# Minibinder replacements against a bacterial acyl-CoA thioesterase

Target, a bacterial acyl-CoA thioesterase: MGHNPVMLEHAIERRLLFHEADPAGIAQFHQLFAWMQEAEQSLFRSLGLPLKEYWASGGKRKLGWAKHHASLDFLRPILVDEKVKLRLRLRRMSERTMAFDVVIEGEGEVKARGKLRTVCIQGREDSFKSVPIPKIVREKIELLQKETRKKDK

Starting minibinder: GLSAEEIAQAYLARVAPGISLSYSKDPAGRRERLTVEFKGEDPLESLRRLRERDPEAAEFFYRFVNEAIAEFVRRN

Structure prediction before any mutation:
Amino acid sequence: MGHNPVMLEHAIERRLLFHEADPAGIAQFHQLFAWMQEAEQSLFRSLGLPLKEYWASGGKRKLGWAKHHASLDFLRPILVDEKVKLRLRLRRMSERTMAFDVVIEGEGEVKARGKLRTVCIQGREDSFKSVPIPKIVREKIELLQKETRKKDK
Amino acid sequence: GLSAEEIAQAYLARVAPGISLSYSKDPAGRRERLTVEFKGEDPLESLRRLRERDPEAAEFFYRFVNEAIAEFVRRN
């Protein structure tokens, strides 16, 4: 009877394109942060929660996700044409935020690791406030965590 | 004079205050670590805003950070 935390994990695979590298053929730093955003969007898409469903026109308040904190430790170079896997692992889901560990692996080694914290926001015009994560989002994430536990047993 | 790293850090503080570049050494593993961190703001939005406000400063910033990271990871 393990007490291992049940963690939602989502991953994307990327190949470093020539135009995404610096002149020395090493991935540019902002590209890795862009991949982080792609992985987050991919996660929400897999939950059936595309960004379009959280944006309203015609007077309704806009709902979205804002990155409050993001960091990467750069450990090894990622080279042009190298394939890497970016993993997001949900460490914590609070009332309003989700905190992820990030790991980027390629060629059998960890290339970078970091953290991503996102907060649920809602607002009108240019004024956004943090709000509780919608129940439907929380329930979908909790269901996937439960399914992950059953699969691992 | 100031080292190239110190010049880059001073420049970062002026043009992109929500971004930090930091160096640390892992005492247990004796491993060096270079970190880029965005505080209080979305990374891509922060970088987009910098590019819109001052395209030449943005190009300079990108070049310095990318070169610092490339040198660090190549060295280690």

All structures and binding outcomes described here were predicted by computation, and none was measured.

## Round 1

With arginine in place of binder Ala70, predicted affinity was neither gained nor lost. The alanine, on helix 3, had only grazed target Asp22 and Ile26. Arginine formed a salt bridge with target Asp22 and lay against target Ala24 and Ile26, but the cost of ordering and desolvating a long charged side chain may have cancelled the benefit. The starting design remained the parent sequence.

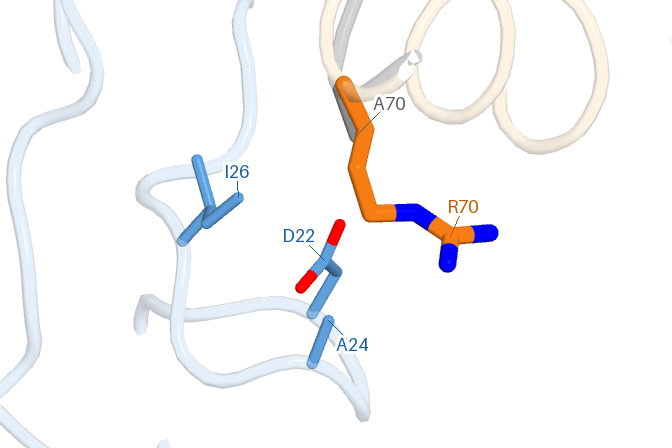
Arginine (orange) in place of binder Ala70 (gray), with target Asp22, Ala24 and Ile26 (blue). These views use one predicted model apiece and draw its polar contacts as dashes; the description keeps to bonds found in a majority of the models.

## Round 2

What glutamine in place of both binder Glu37 and Leu47 did was reduce predicted binding. On strand 2, Gln37 kept the glutamate's contacts with target His69 and Ser71. On helix 2, Leu47 had rested on target Phe29, whereas Gln47 met target His30, and binder Asn66 lost its hydrogen bond to target Gln28. Removing a hydrophobic partner from the aromatic ring seemed the likelier cause. Neither replacement was kept.

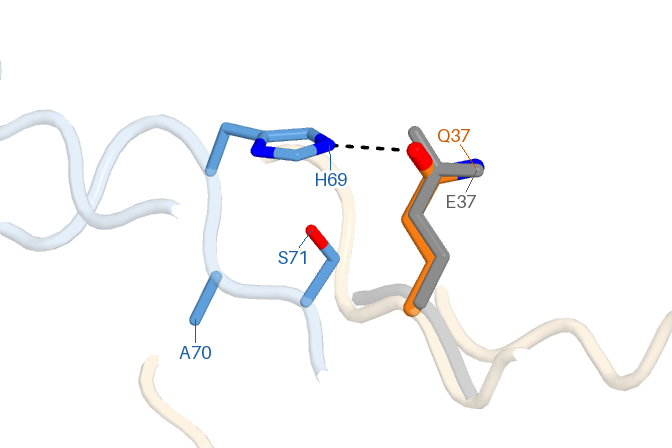
Glutamine in place of binder Glu37, with target His69, Ala70 and Ser71.

## Round 3

As far as modelled binding went, leucine in place of binder Phe72 was neutral. Both side chains made only glancing contact with target Phe74, which suggested that this helix 3 position contributed little here. The parent sequence stayed as it was.

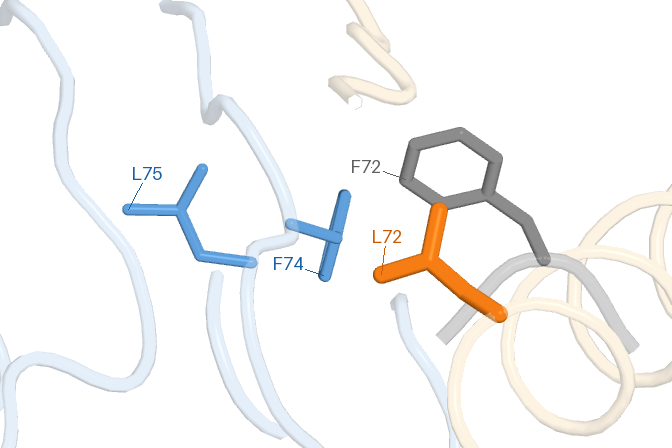
Leucine in place of binder Phe72, with target Phe74 and Leu75.

## Round 4

The variant with aspartate in place of binder Ala16, asparagine in place of Asp42 and glycine in place of Asn66 was a weaker predicted binder than the parent sequence. Loop position 16 had no steady target contact either way. Asn42, also in a loop, traded a backbone hydrogen bond with target Lys67 for a bond to target Gln37.

On helix 3, Asn66 had hydrogen-bonded to target Gln28 and the backbone of target Phe29, and glycine made neither bond. That loss plausibly mattered, although it was not isolated. All three replacements were dropped.

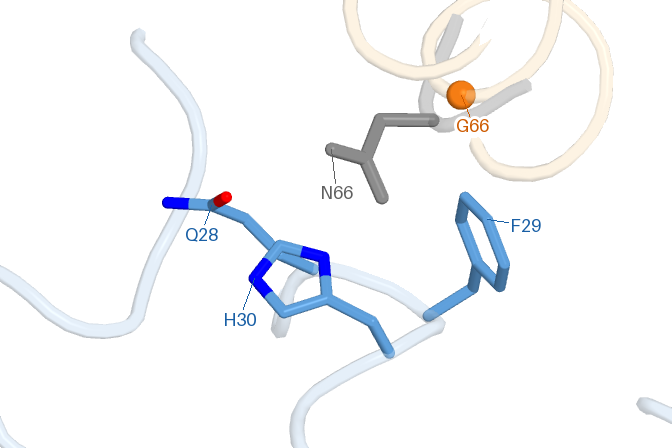
Glycine in place of binder Asn66, with target Gln28, Phe29 and His30.

## Round 5

Glutamate in place of binder Arg31, with alanine in place of Val65, was annotated as affinity-enhancing in the prediction. Arg31, in a loop, had no steady partner, while Glu31 just reached target Arg113, where a negative charge may have been more welcome. On helix 3, the smaller Ala65 still sat against target Phe29, and binder Phe72 settled onto target Phe74. Either replacement could have been responsible, and both entered the parent sequence.

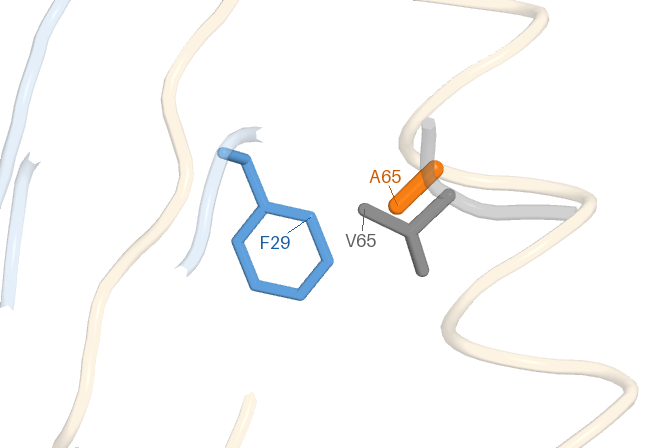
Alanine in place of binder Val65, with target Phe29.

## Round 6

As a result of phenylalanine in place of binder Thr35, serine in place of Phe61 and methionine in place of Asn66, much predicted affinity was lost. Thr35 had hydrogen-bonded to target Asp73, Phe61 had leaned on target Phe29, and Asn66 had bonded to target Gln28 and Phe29. The variant could not be placed reliably on the target, so its contacts were unknown. Changing polar and aromatic anchors together was probably too disruptive, and nothing was carried forward.

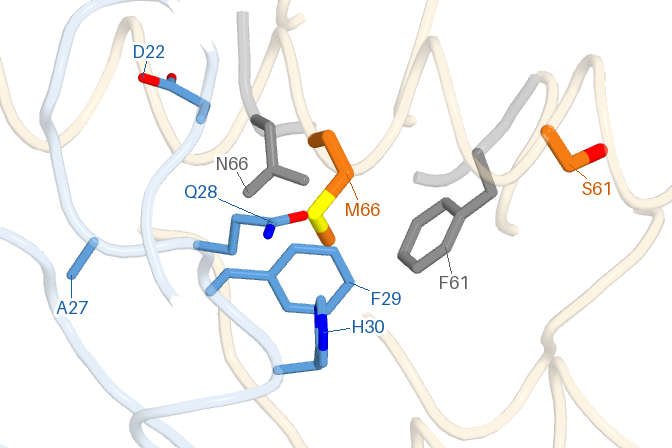
Methionine in place of binder Asn66 and serine in place of Phe61, overlaid on the parent's pose, with target Asp22, Gln28, Phe29 and His30.

## Round 7

Aspartate in place of binder Glu37 and histidine in place of Asn66 sharply reduced computed binding. Asp37 preserved the contacts with target His69 and Ser71. His66 bonded to target Asp22 but gave up the hydrogen bonds to target Gln28 and the Phe29 backbone, and binder Leu47 also left target Phe29. The ring, though polar, apparently could not reproduce the amide's geometry. The pair was discarded.

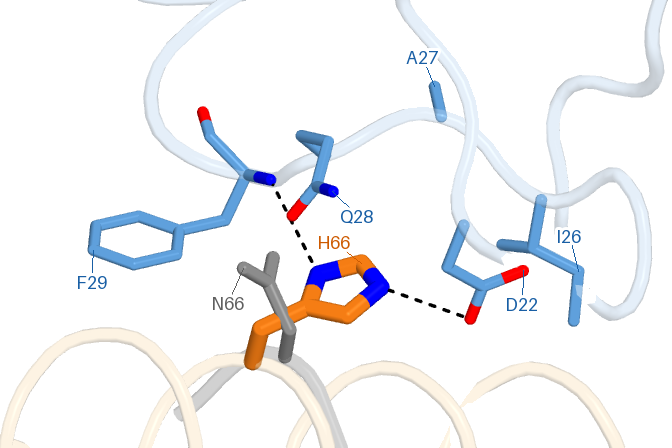
Histidine in place of binder Asn66, with target Asp22, Gln28 and Phe29.

## Round 8

For predicted binding to the target, serine in place of binder Asn76 was neutral. This terminal residue kept its backbone hydrogen bond to target Arg76 and added a bond to the backbone of target Leu75, while binder Phe72 slipped off target Phe74. A bond at a flexible chain end may have been worth little. Asn76 was retained.

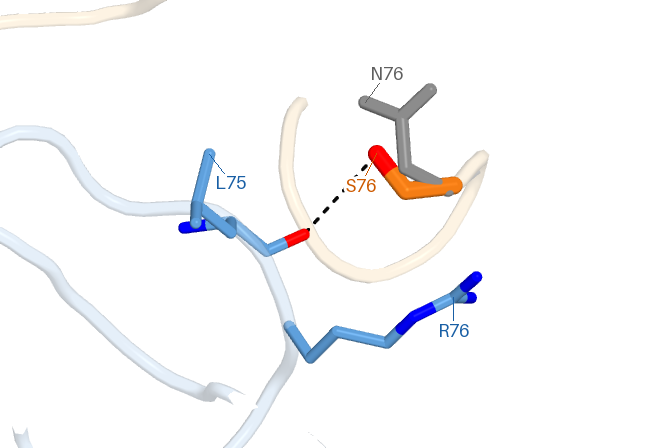
Serine in place of binder Asn76, with target Leu75 and Arg76.

## Round 9

The variant with valine in place of binder Asn66 and isoleucine in place of Phe72 was predicted to bind far more weakly than the parent sequence. Valine touched target Asp22 but had no polar side chain to bond with target Gln28 or the Phe29 backbone. Ile72 only brushed target Phe74, where phenylalanine had packed. Binder Ile69 and Val73 also lost hydrophobic contacts, suggesting that helix 3 sat less snugly. Neither replacement was kept.

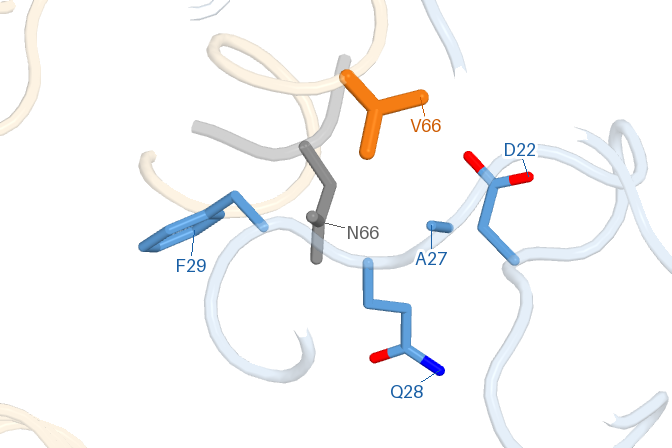
Valine in place of binder Asn66, with target Asp22, Ala27, Gln28 and Phe29.

## Round 10

Alanine in place of binder Arg33, isoleucine in place of Val36 and arginine in place of Ala70 were together computed to be affinity-neutral. On strand 2, Ala33 still touched target Asp73 but lacked the arginine's salt bridge. Ile36, like valine, nestled among target Phe29, Phe33 and Phe74, and Arg70 again paired with target Asp22. The effects may have been small or may have offset one another. The parent sequence was unchanged.

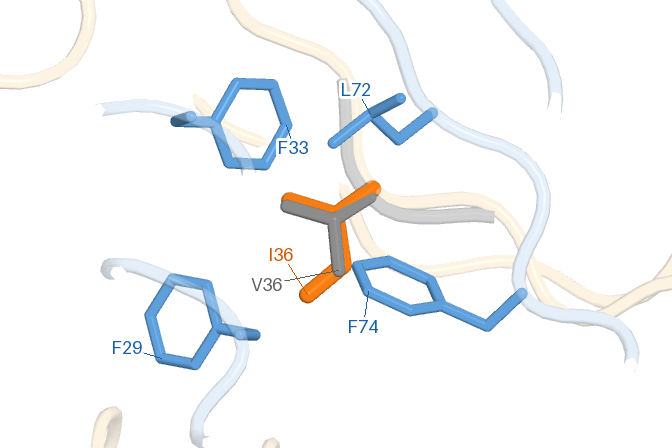
Isoleucine in place of binder Val36, with target Phe29, Phe33, Leu72 and Phe74.

## Round 11

As a result of alanine in place of binder Arg33, isoleucine in place of Val36 and glycine in place of Val73, predicted affinity was gained. Ala33 lay against target Asp73 and Leu75 without the salt bridge, and Ile36 kept the valine's aromatic neighbours and backbone bond to target Leu72. Val73 had pressed on target Ile26 and the stretch from Phe74 to Pro77, contacts that glycine largely gave up. Meanwhile, binder Ile69 reached target Pro77, and binder Glu31 formed a salt bridge with target Arg76.

Comparison with round 10 hinted that removing bulk let helix 3 settle differently, but glycine was never tested alone. All three replacements joined the parent sequence.

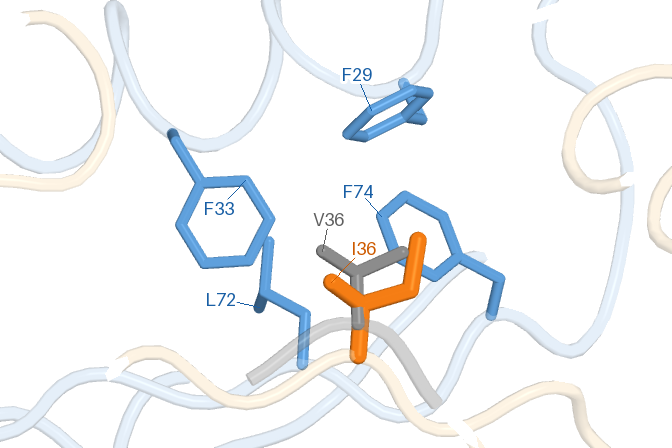
Isoleucine in place of binder Val36, with target Phe29, Phe33, Leu72 and Phe74.

## Round 12

What lysine in place of binder Ala33, asparagine in place of Glu41 and proline in place of Asp42 did was reduce modelled binding. Lys33 restored a salt bridge to target Asp73, while binder Glu31 switched from target Arg76 to target Arg113. Position 41 stayed peripheral, and Pro42 lost the aspartate's salt bridge to target Lys67. Stripping negative charge from the loop beside that lysine, or stiffening it, could have explained the result. The set was dropped.

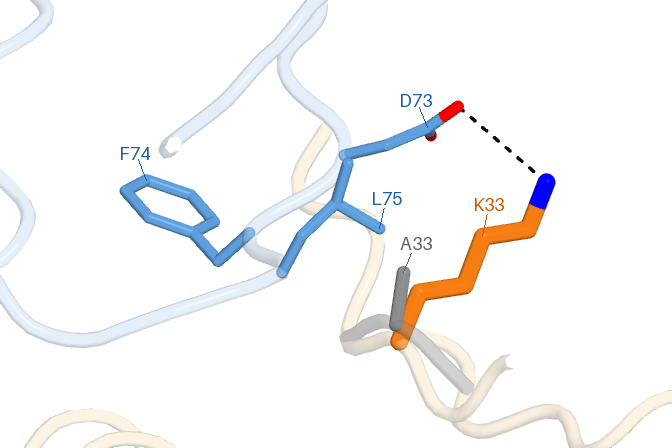
Lysine in place of binder Ala33, with target Asp73, Phe74 and Leu75.

## Round 13

As far as predicted binding went, asparagine in place of binder Ala33 with tyrosine in place of Phe61 was detrimental. Asn33 kept contact with target Leu75 but not target Asp73. Tyr61 still met target Phe29, and binder Leu47 lost touch with target His30. A hydroxyl may have been costly in this hydrophobic patch, but the contacts gave no clear explanation. Neither replacement was kept.

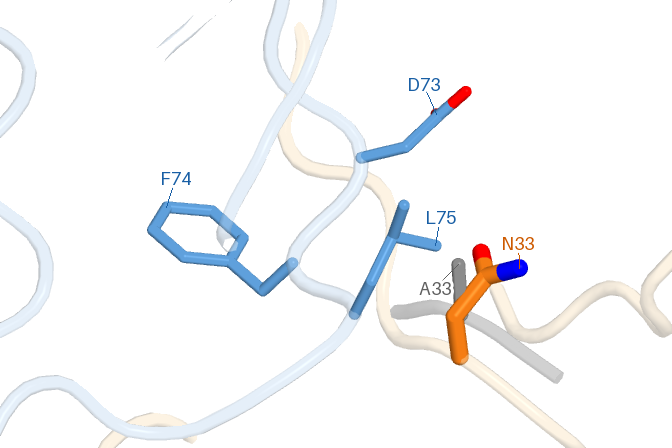
Asparagine in place of binder Ala33, with target Asp73, Phe74 and Leu75.

## Round 14

The variant with serine in place of binder Tyr62 was a stronger predicted binder than the parent sequence. Tyrosine had lain against target Phe29 and His30, whereas serine scarcely reached target Gln28 and Phe29. One helical turn away, however, binder Asn66 gained hydrogen bonds to target Gln28 and the backbone of target Ala27. The bulky ring had probably kept the asparagine from fully engaging that target loop. Ser62 was carried forward.

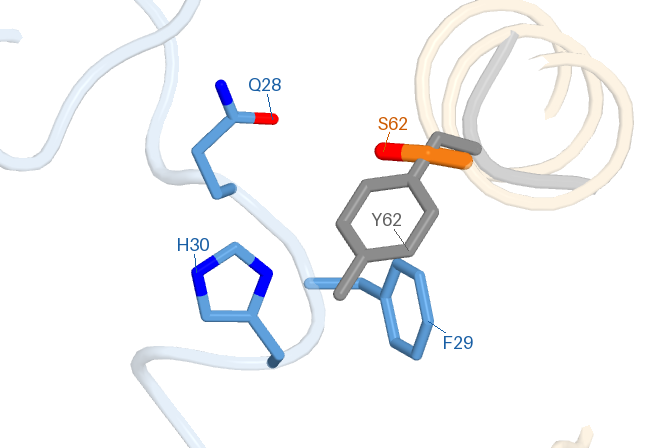
Serine in place of binder Tyr62, with target Gln28, Phe29 and His30.

## Round 15

Glutamine in place of binder Glu37 was annotated as affinity-neutral in the model. The hydrogen bond to target His69 and the packing against target His69 and Ser71 persisted, so the charge appeared dispensable. This also pointed to binder Gln47 as the trouble in round 2, though on a different parent sequence. Glu37 stayed.

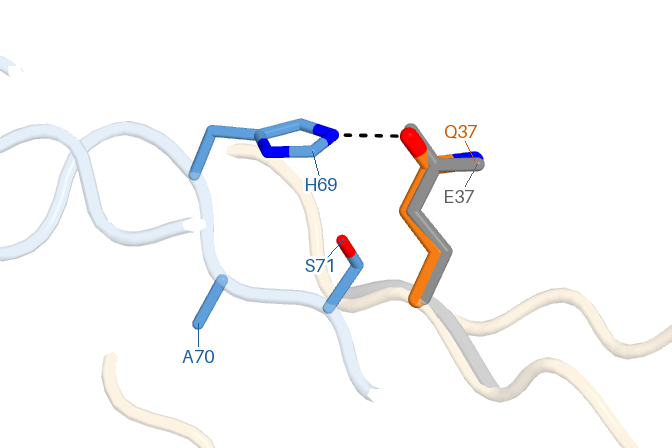
Glutamine in place of binder Glu37, with target His69, Ala70 and Ser71.

## Round 16

With phenylalanine in place of binder Asn66, predicted affinity was lost. The asparagine had hydrogen-bonded to target Asp22 and Gln28 and to the backbone of target Ala27 and Phe29. The ring instead rested on target Asp22, Ala24 and Ile26. Made alone, this replacement was the clearest sign that nonpolar contact could not substitute for an amide that both donates and accepts hydrogen bonds. Asn66 was retained.

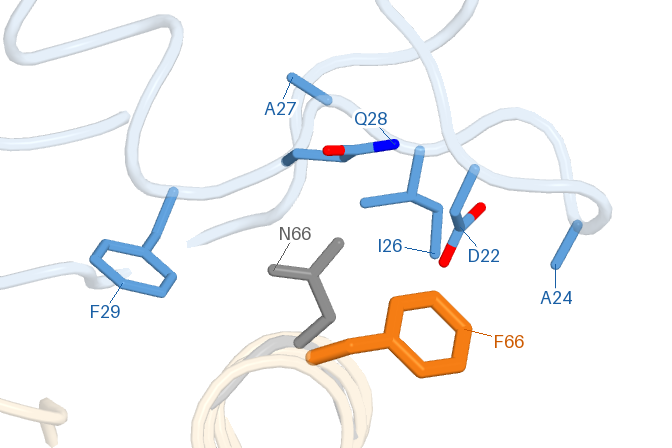
Phenylalanine in place of binder Asn66, with target Asp22, Ala24, Ile26, Ala27, Gln28 and Phe29.

## Round 17

Leucine in place of binder Tyr11 reduced expected binding. Neither residue, on helix 1, made steady contact with the target, yet binder Asn66 lost its bonds to target Asp22 and Ala27. The effect was presumably indirect, perhaps through packing within the binder's own fold. The replacement was not kept.

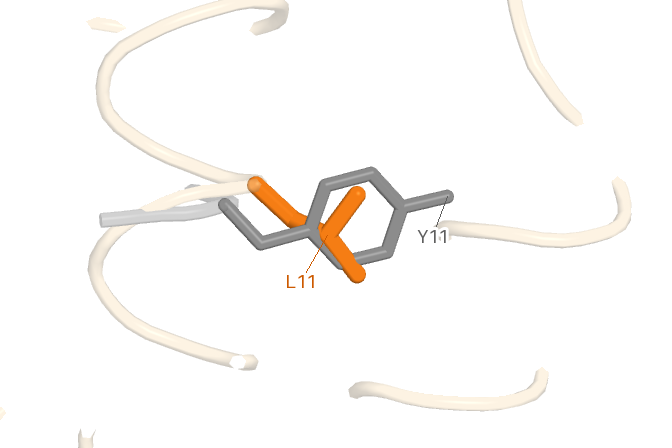
Leucine in place of binder Tyr11, with no target residue near enough to be drawn.

## The resulting design

The best design came from round 14 and was predicted to bind far better than the start. It carried Glu31, Ala33, Ile36, Ser62, Ala65 and Gly73.

Final sequence: GLSAEEIAQAYLARVAPGISLSYSKDPAGREEALTIEFKGEDPLESLRRLRERDPEAAEFFSRFANEAIAEFGRRN

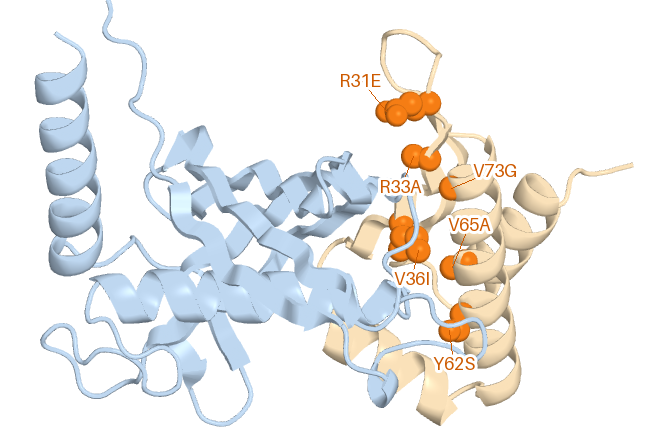
The whole final complex, with the target pale blue, the binder pale orange and the side chains that differ from the start as orange spheres.

## What this target wanted from a binder

The predictions favored a binder strand paired with the target's strand, with backbone bonds from binder Leu34, Ile36, Phe38 and the adjoining Gly40 to target Phe74, Leu72, Ala70 and His68, respectively. Nonpolar side chains at binder positions 36, 38, 43, 47, 61, 65 and 69 covered target Phe29, Phe33 and Phe74. Acidic residues at binder positions 31 and 42 met target Arg76 and Lys67, while binder position 37 accepted glutamate or glutamine.

On helix 3, the models favored asparagine at position 66 and a small residue at 62. Small residues at binder positions 33, 65 and 73 also accompanied predicted gains, though only in combinations. An extra salt bridge at binder position 70 or hydrogen bond at 76 brought no clear benefit. The predictions argued against replacing binder Tyr11, probably against a polar residue at 47, and most consistently against giving up Asn66, since every variant lacking it fared worse.